# Mutations in an antibody Fv against a HicA family toxin

The target is a HicA family addiction module toxin from the Terrabacteria group.

Target sequence: MAQRPKRATGRQLVRALERLGWRVDRTKGSHHIMRHPEFRRTTLSIPVHGNQALPIGTLMNILKDAQVDVERFNELV

Starting Fv, numbered sequentially along each chain: VH: EVQLVESGGGLVQPGGSLRLSCAASGFYFEVYDMVWVRQAPGKGLEWVAFIRGYDGSTYYADTMKGRFTISRDNSKNTLYLQMNSLRAEDTAVYYCTRFQFFTLAFDVWGQGTLVTVSS VL: DIQMTQSPSSLSASVGDRVTITCSASSSVSYVYWYQQKPGKSPKPWIYRTSNLASGVPSRFSGSGSGTDFTLTISSLQPEDFATYYCQHYYRGRVTFGQGTKVEIK

Folding the sequences together gives this model.
């Protein structure tokens, strides 16, 4: 049974990814650009708009790119 | 190169205590969840304990309740298992293994360390 | 905790045979994982998330299933496939292994 991700702001997603070793490398506009020391060719772009929750599609695409299982993400937020 | 090396096994009498260590190298240890799994001679794999990298939360198989403590020292890249009140049925090879956060598989295993509990 | 029951506990088969190992969960699970272990060696990840082969696993292996019933299949058994296979489930920090299926040469 596939789980749905919890709703999360960009800030909450950044914090969850940091807990998995991703680090903000730089910001570009409202986006936090993140890198991981073990996935050096992959970068993530996380929109951060105050307390506004990410659209579900955006959240799912970022989790897919980060290779983070939804169940694991829900444990981190 | 990613490696896990267990140590600290040996012969111990029933009721005794033993601390196992697992030295990790070649990866960013502190972000990975780590696990102890054991295997009695001629028997199957049995989960013992799980510790998260992020917050250090711990989980135990019900059969180990209250007797075993999993811990980690991220500054030393080392995982530990403190075993108290040992019984003959705790005799097994003890493996440490790494929980891969994106596959959710146990992707790296040590060679194991033998614990023998007998009079 | 969810119990994982493998069937059969052991089997004998000839090189070239099609082999199927089943793993049944006591309640519905999202994924199962499979490990191969040879005598005197540590287990190796074999199949993750039910159907994805781990790196280096030959294509004659496949995994399938959903809900409570999962399988590992070897389409044409090879000499190096004689081993014990374990299914495993993870949920929120808790882990359960099946009891194992030993595959032996006939």
């Amino acid at each position: 049974m596939a789980q749905r991700p919890k709703r999360a702001t960009g800030r909450q997603l950044v914090r969850a990814l940091e807990r998995l070793g991703w680090r903000v490398d730089r910001t570009k506009g409202s986006h936090h650009i993140m890198r991981h020391p073990e996935f050096r060719r992959t970068t993530l772009s996380i929109p951060v708009h105050g307390n506004q929750a990410l659209p579900i599609g955006t959240l799912m695409n970022i989790l897919k790119d980060a290779q983070v299982d939804v169940e694991r993400f829900n444990e981190l937020v | 190169e990613v490696q896990l090396v267990e140590s600290g096994g040996g012969l111990v009498q029933p009721g005794g205590s033993l601390r196992l260590s697992c030295a990790a190298s070649g990866f960013y240890f502190e972000v990975y969840d780590m696990v102890w799994v054991r295997q009695a001679p001629g028997k199957g794999l049995e989960w013992v304990a799980f510790i998260r990298g992020y917050d250090g939360s711990t989980y135990y198989a019900d059969t180990m309740k209250g007797r075993f403590t999993i811990s980690r020292d991220n500054s030393k890249n080392t995982l530990y298992l403190q075993m108290n009140s040992l019984r003959a049925e705790d005799t097994a090879v003890y493996y440490c293994t790494r929980f891969q956060f994106f596959t959710l598989a146990f992707d790296v295993w040590g060679q194991g360390t033998l614990v023998t509990v007998s009079s | 905790d969810i119990q994982m029951t493998q069937s059969p506990s052991s089997l004998s088969a000839s090189v070239g045979d099609r082999v199927t190992i089943t793993c049944s969960a006591s309640s519905s699970v999202s994924y199962v994982y499979w490990y191969q272990q040879k005598p005197g060696k540590s287990p190796k990840p074999w199949i993750y998330r039910t159907s994805n082969l781990a790196s280096g696993v030959p294509s004659r292996f496949s995994g399938s299933g959903s809900g409570t019933d999962f399988t590992l299949t070897i389409s044409s058994l090879q000499p190096e496939d004689f081993a014990t296979y374990y299914c495993q489930h993870y949920y929120r920090g808790r882990v359960t292994f099946g009891q194992g299926t030993k595959v032996e040469i006939k």

All structures and changes in binding described here are predictions, not measurements.

## Glutamine in place of VL Arg92

With glutamine in place of VL Arg92, computed binding goes down relative to the starting design, which remains the reference. The arginine in CDR-L3 rests against target Glu75. Glutamine gives up the positive charge beside that acid, a possible cause, but its position is too uncertain to say which contacts survive.

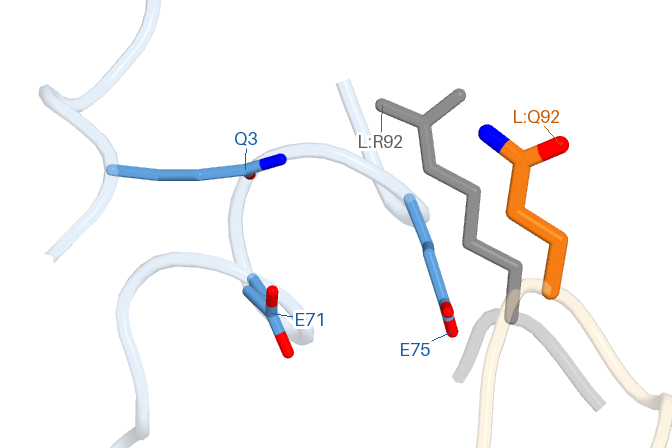
Glutamine (orange) in place of VL Arg92 (gray), with target Gln3, Glu71 and Glu75 (blue). The close-ups each come from a single predicted structure, whose polar contacts are dashed; only those that persist from model to model count as bonds in the text.

## Phenylalanine in place of VH Val31, proline in place of VH Gln100

This pair is predicted to improve binding and becomes the reference. In CDR-H1, Phe31 meets target Leu20 and Gly21 as valine does, but offers a broader nonpolar face. Position 100 in CDR-H3 has no stable target contact with either residue, though proline could stiffen the loop. Neither mutation can be credited alone.

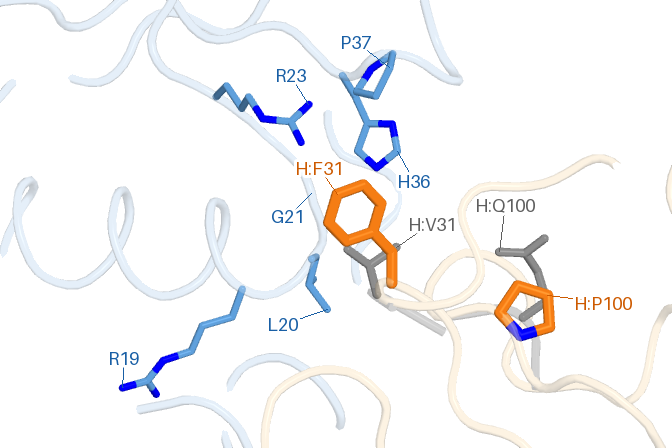
Phenylalanine at VH 31 and proline at VH 100, with target residues including Leu20, Gly21, His36 and Pro37.

## Glutamate in place of VH Phe27, tryptophan in place of VH Phe102

Computed binding goes down with these two mutations. Phe27 only grazes target Glu38, and glutamate makes no lasting contact. In CDR-H3, Trp102 keeps target Phe39 but trades Gln67 for Glu38. VH Tyr28 also loses its backbone hydrogen bond to Glu38. A disturbed CDR-H1 or the shifted ring could each be responsible.

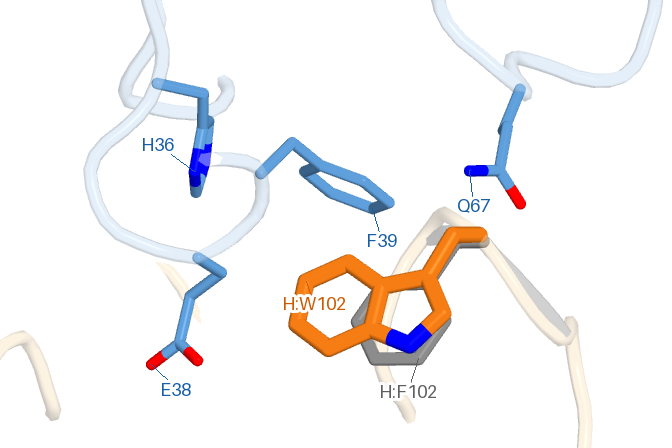
Tryptophan in place of VH Phe102, with target His36, Glu38, Phe39 and Gln67.

## Valine in place of VH Phe101, arginine in place of VL Tyr90

Together, these mutations are predicted to impair binding. Phe101 in CDR-H3 lies against target Leu20, His36, Phe39 and Val68, whereas the smaller valine reaches only Leu20.

In CDR-L3, Arg90 replaces tyrosine's hydrogen bond and packing at target Glu75 with a salt bridge. However, it sits near the like charge of target Arg72, and VH Arg52 loses its own bridge to Glu75. Both lost packing and crowded charges may contribute.

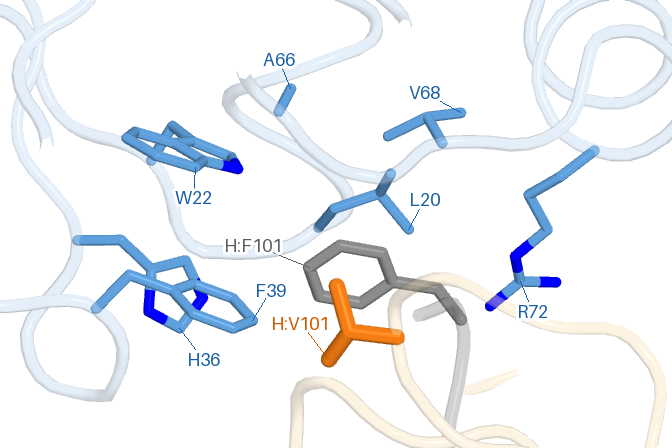
Valine in place of VH Phe101, with target residues including Leu20, His36, Phe39 and Val68.

## Isoleucine in place of VL Arg49

Isoleucine at this CDR-L2 position lowers computed binding. Arg49 forms a salt bridge with target Asp69, while the uncharged isoleucine has no stable contact. VL Tyr31 gains a hydrogen bond to Asp69, but a neutral partner apparently does not make up for the lost charge pair.

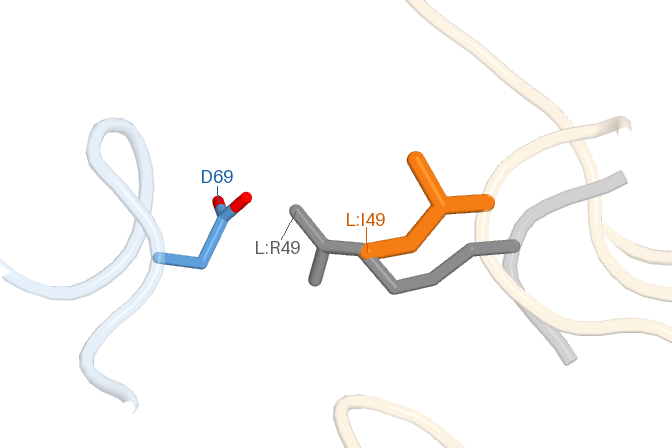
Isoleucine in place of VL Arg49, with target Asp69.

## Alanine in place of VH Phe31

Computed binding goes down with alanine here. The phenylalanine ring covers target Leu20 and Gly21, while alanine just brushes Leu20 and His36. VH Tyr54 also loses contact with target Leu76. This suggests that the patch needs a substantial nonpolar side chain, though it does not separate the earlier contributions of Phe31 and Pro100.

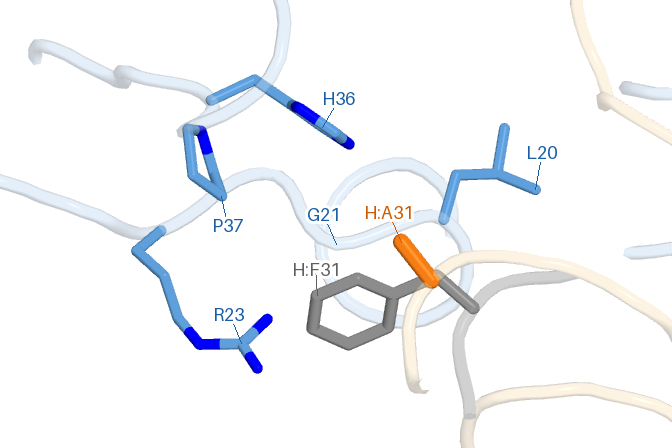
Alanine in place of VH Phe31, with target residues including Leu20, Gly21 and His36.

## Phenylalanine in place of VH Tyr54, tyrosine in place of VH Phe101

This variant leaves computed binding about level, and the reference is kept. In CDR-H2, Phe54 meets target Arg19 and Leu76 just as tyrosine does. Tyr101 keeps target Leu20 and Val68, exchanges His36 and Phe39 for Gln67, and hydrogen bonds to Trp22 and the Ala66 backbone.

Elsewhere, VH Tyr28 loses its packing and backbone hydrogen bond at target Glu38, and VL Arg49 loses its bridge to target Asp69. The gains and losses may cancel.

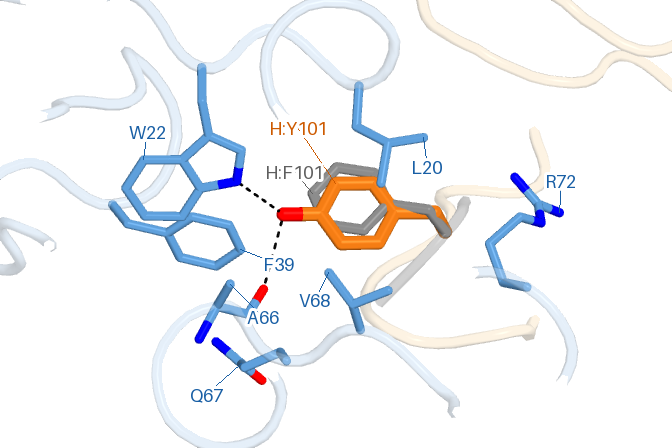
Tyrosine in place of VH Phe101, with target residues including Leu20, Trp22, Ala66, Gln67 and Val68.

## Leucine in place of VL Tyr90

Leucine here is predicted to impair binding. Tyr90 both lies against target Glu75 and hydrogen bonds to it. Leucine is shorter, lacks a hydroxyl and keeps no stable contact, so reach and a hydrogen bond donor both appear useful.

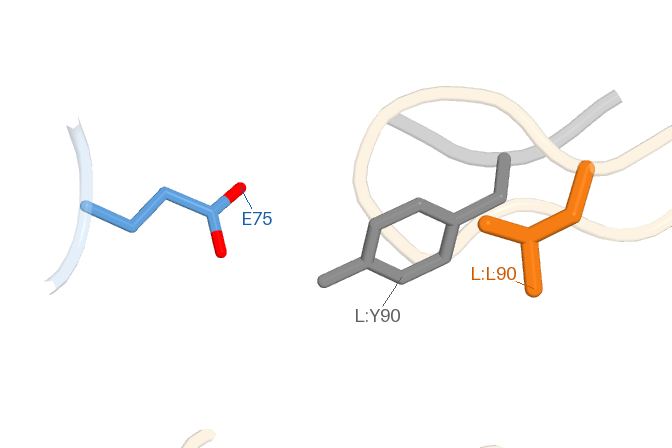
Leucine in place of VL Tyr90, with target Glu75.

## Phenylalanine in place of VH Tyr32, serine in place of VL Arg92

Computed binding falls for this pair. Phe32 in CDR-H1 stays against target Glu38 but cannot make tyrosine's hydrogen bond. In the reference, Arg92 has packing and a backbone hydrogen bond with target Glu75, despite the nearby positive charge of target Lys6. Serine only skims Glu75. Either loss could explain the result.

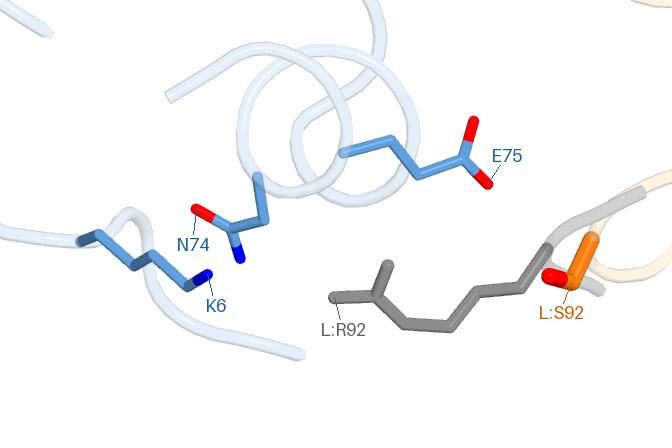
Serine in place of VL Arg92, with target Lys6, Asn74 and Glu75.

## Histidine in place of VH Leu104

This CDR-H3 mutation is predicted to impair binding. Leu104 lies against target Asp69 and Arg72, and histidine retains only Asp69. VL Tyr90 also loses its hydrogen bond to target Glu75. Although the neighbors are charged, leucine's flexible, branched shape may fit between them better than a rigid ring.

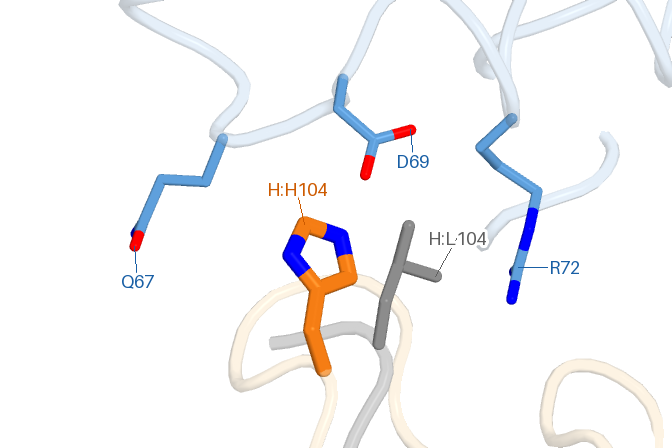
Histidine in place of VH Leu104, with target Gln67, Asp69 and Arg72.

## Arginine in place of VL Tyr31

With arginine at this CDR-L1 position, computed binding goes up, and the variant becomes the reference. Tyrosine makes only glancing contact with target Asp69, whereas arginine forms a salt bridge to it. With target Glu71 also nearby, this acidic patch seems able to take another positive charge alongside VL Arg49.

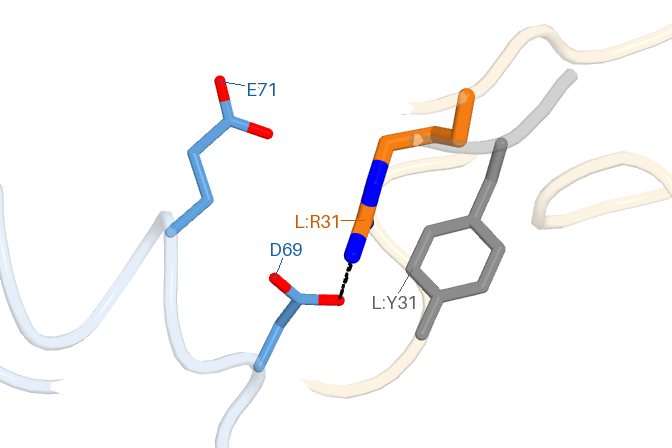
Arginine in place of VL Tyr31, with target Asp69 and Glu71.

## Leucine in place of VH Phe99

Computed binding is essentially unchanged, so the reference keeps Phe99. Neither side chain at this CDR-H3 position has a stable target contact, which may explain the tolerance. Nearby VH Phe101 loses its contact with target Gln67 without evident cost.

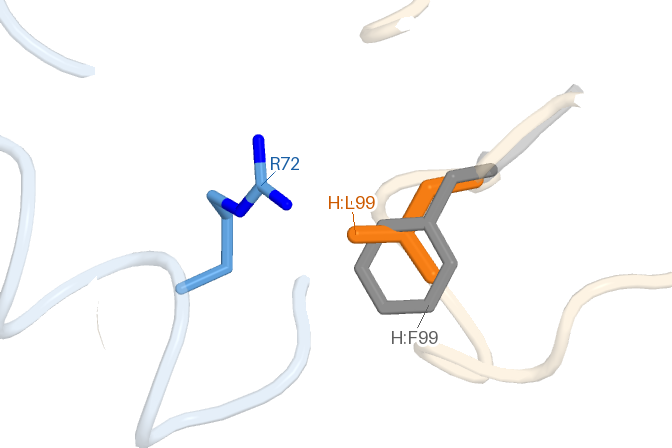
Leucine in place of VH Phe99, with target Arg72.

## Tryptophan in place of VH Leu104, tyrosine in place of VL Arg31

Computed binding goes down for this combination. Leu104 now contacts target Asp69, Glu71 and Arg72, and tryptophan keeps only the latter two. Restoring Tyr31 removes its position's salt bridge to Asp69, while VH Phe101 trades target Gln67 for His36. Undoing the favorable arginine mutation could be enough to explain the result, so tryptophan's own effect is unresolved.

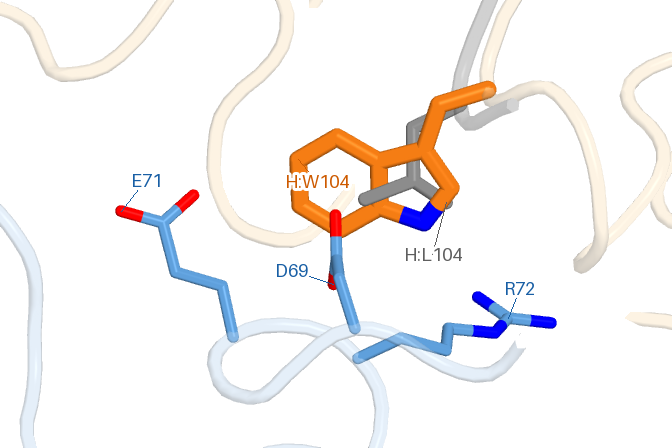
Tryptophan in place of VH Leu104, with target Asp69, Glu71 and Arg72.

## Lysine in place of VH Phe101

Lysine at this position is predicted to impair binding. Phe101 contacts target Leu20, Phe39, Gln67 and Val68. Lysine keeps only Leu20 and forms a salt bridge with target Glu38. The new charge pair appears to be a poor exchange for a ring covering this largely nonpolar site.

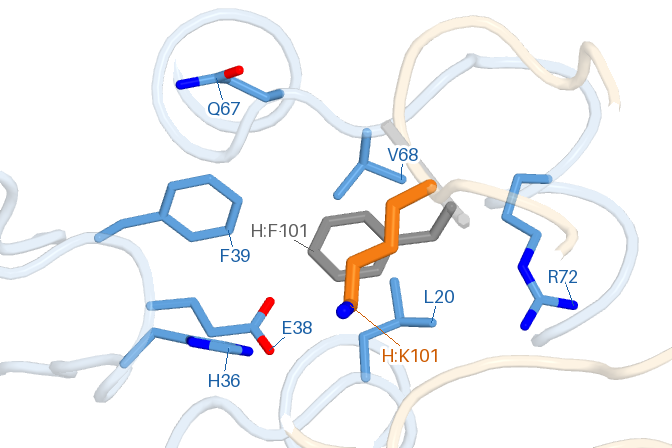
Lysine in place of VH Phe101, with target residues including Leu20, Glu38, Phe39 and Val68.

## Tryptophan in place of VH Phe101

Computed binding goes up with tryptophan, and this variant becomes the reference. The indole keeps phenylalanine's contacts with target Leu20, Phe39, Gln67 and Val68, and adds Trp22, His36 and Arg72. The larger ring probably fills the site more completely, consistent with the sparse packing of valine and lysine.

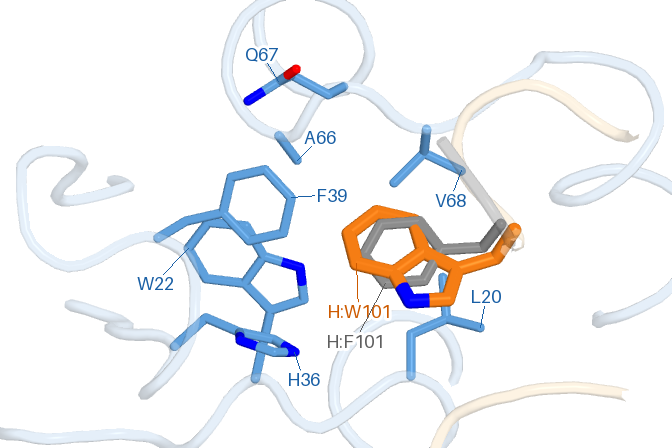
Tryptophan in place of VH Phe101, with target residues including Leu20, Trp22, His36, Phe39 and Val68.

## Phenylalanine in place of VH Tyr32

On its own, this mutation is predicted to impair binding. The ring stays against target Glu38, but the hydrogen bond disappears with the hydroxyl. VH Trp101 also loses contact with target Arg72. The hydroxyl therefore seems to matter, and its loss may have contributed when paired with VL Ser92.

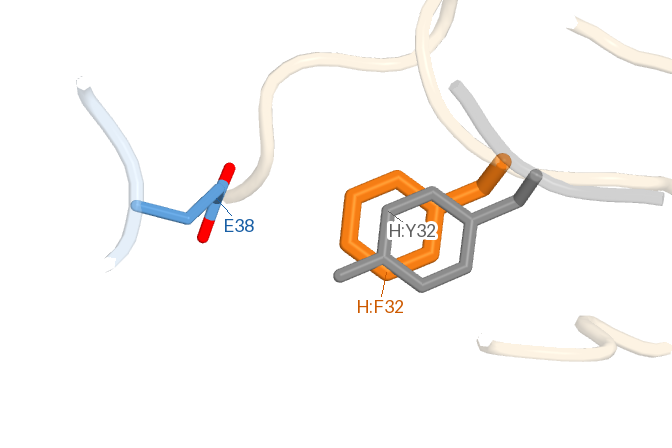
Phenylalanine in place of VH Tyr32, with target Glu38.

## The resulting design

The best design carries VH Phe31, Pro100 and Trp101, together with VL Arg31. Its computed binding is far better than that of the starting Fv, and its modelled interface is moderately confident.

Final sequence: VH: EVQLVESGGGLVQPGGSLRLSCAASGFYFEFYDMVWVRQAPGKGLEWVAFIRGYDGSTYYADTMKGRFTISRDNSKNTLYLQMNSLRAEDTAVYYCTRFPWFTLAFDVWGQGTLVTVSS VL: DIQMTQSPSSLSASVGDRVTITCSASSSVSRVYWYQQKPGKSPKPWIYRTSNLASGVPSRFSGSGSGTDFTLTISSLQPEDFATYYCQHYYRGRVTFGQGTKVEIK

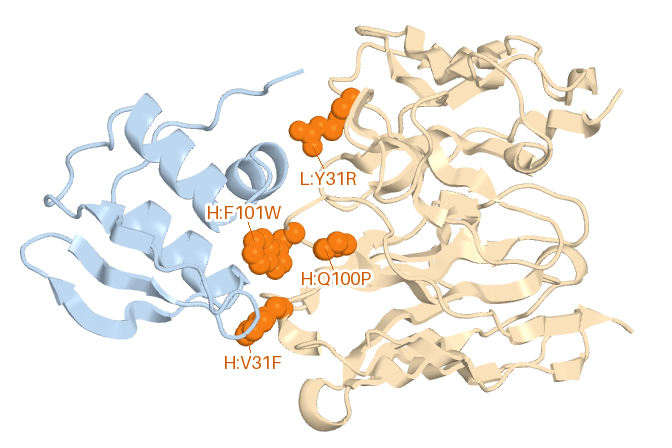
The final complex, with the target in pale blue, the Fv in pale orange and the mutated side chains as orange spheres.

## What the predictions favor against this target

The predictions favor large aromatic side chains on the surface around target Leu20. VH Trp101 spans the site formed with Trp22, His36, Phe39 and Val68, while VH Phe31 covers Leu20, Gly21, His36 and Pro37. VH Phe102 and Tyr54 extend the packing, although neither is tested alone.

The target's acids favor positive charges or hydrogen bond donors, depending on the position. VL Arg31 and Arg49 both pair with Asp69, and Arg31 also bridges to Glu71 in the final model. VH Tyr32 offers a hydroxyl to Glu38. Glu75 is met by VL Tyr90, VL Arg92 and VH Arg52. Beside target Arg72, VH Leu104 supplies packing and the unmutated VH Asp33 a salt bridge.

The predictions disfavor alanine at VH 31, lysine at VH 101, histidine at VH 104, and removing the arginines or tyrosine hydroxyls that meet the target's acids. A new salt bridge is no guarantee of a predicted gain when it comes with lost packing or a like charge nearby.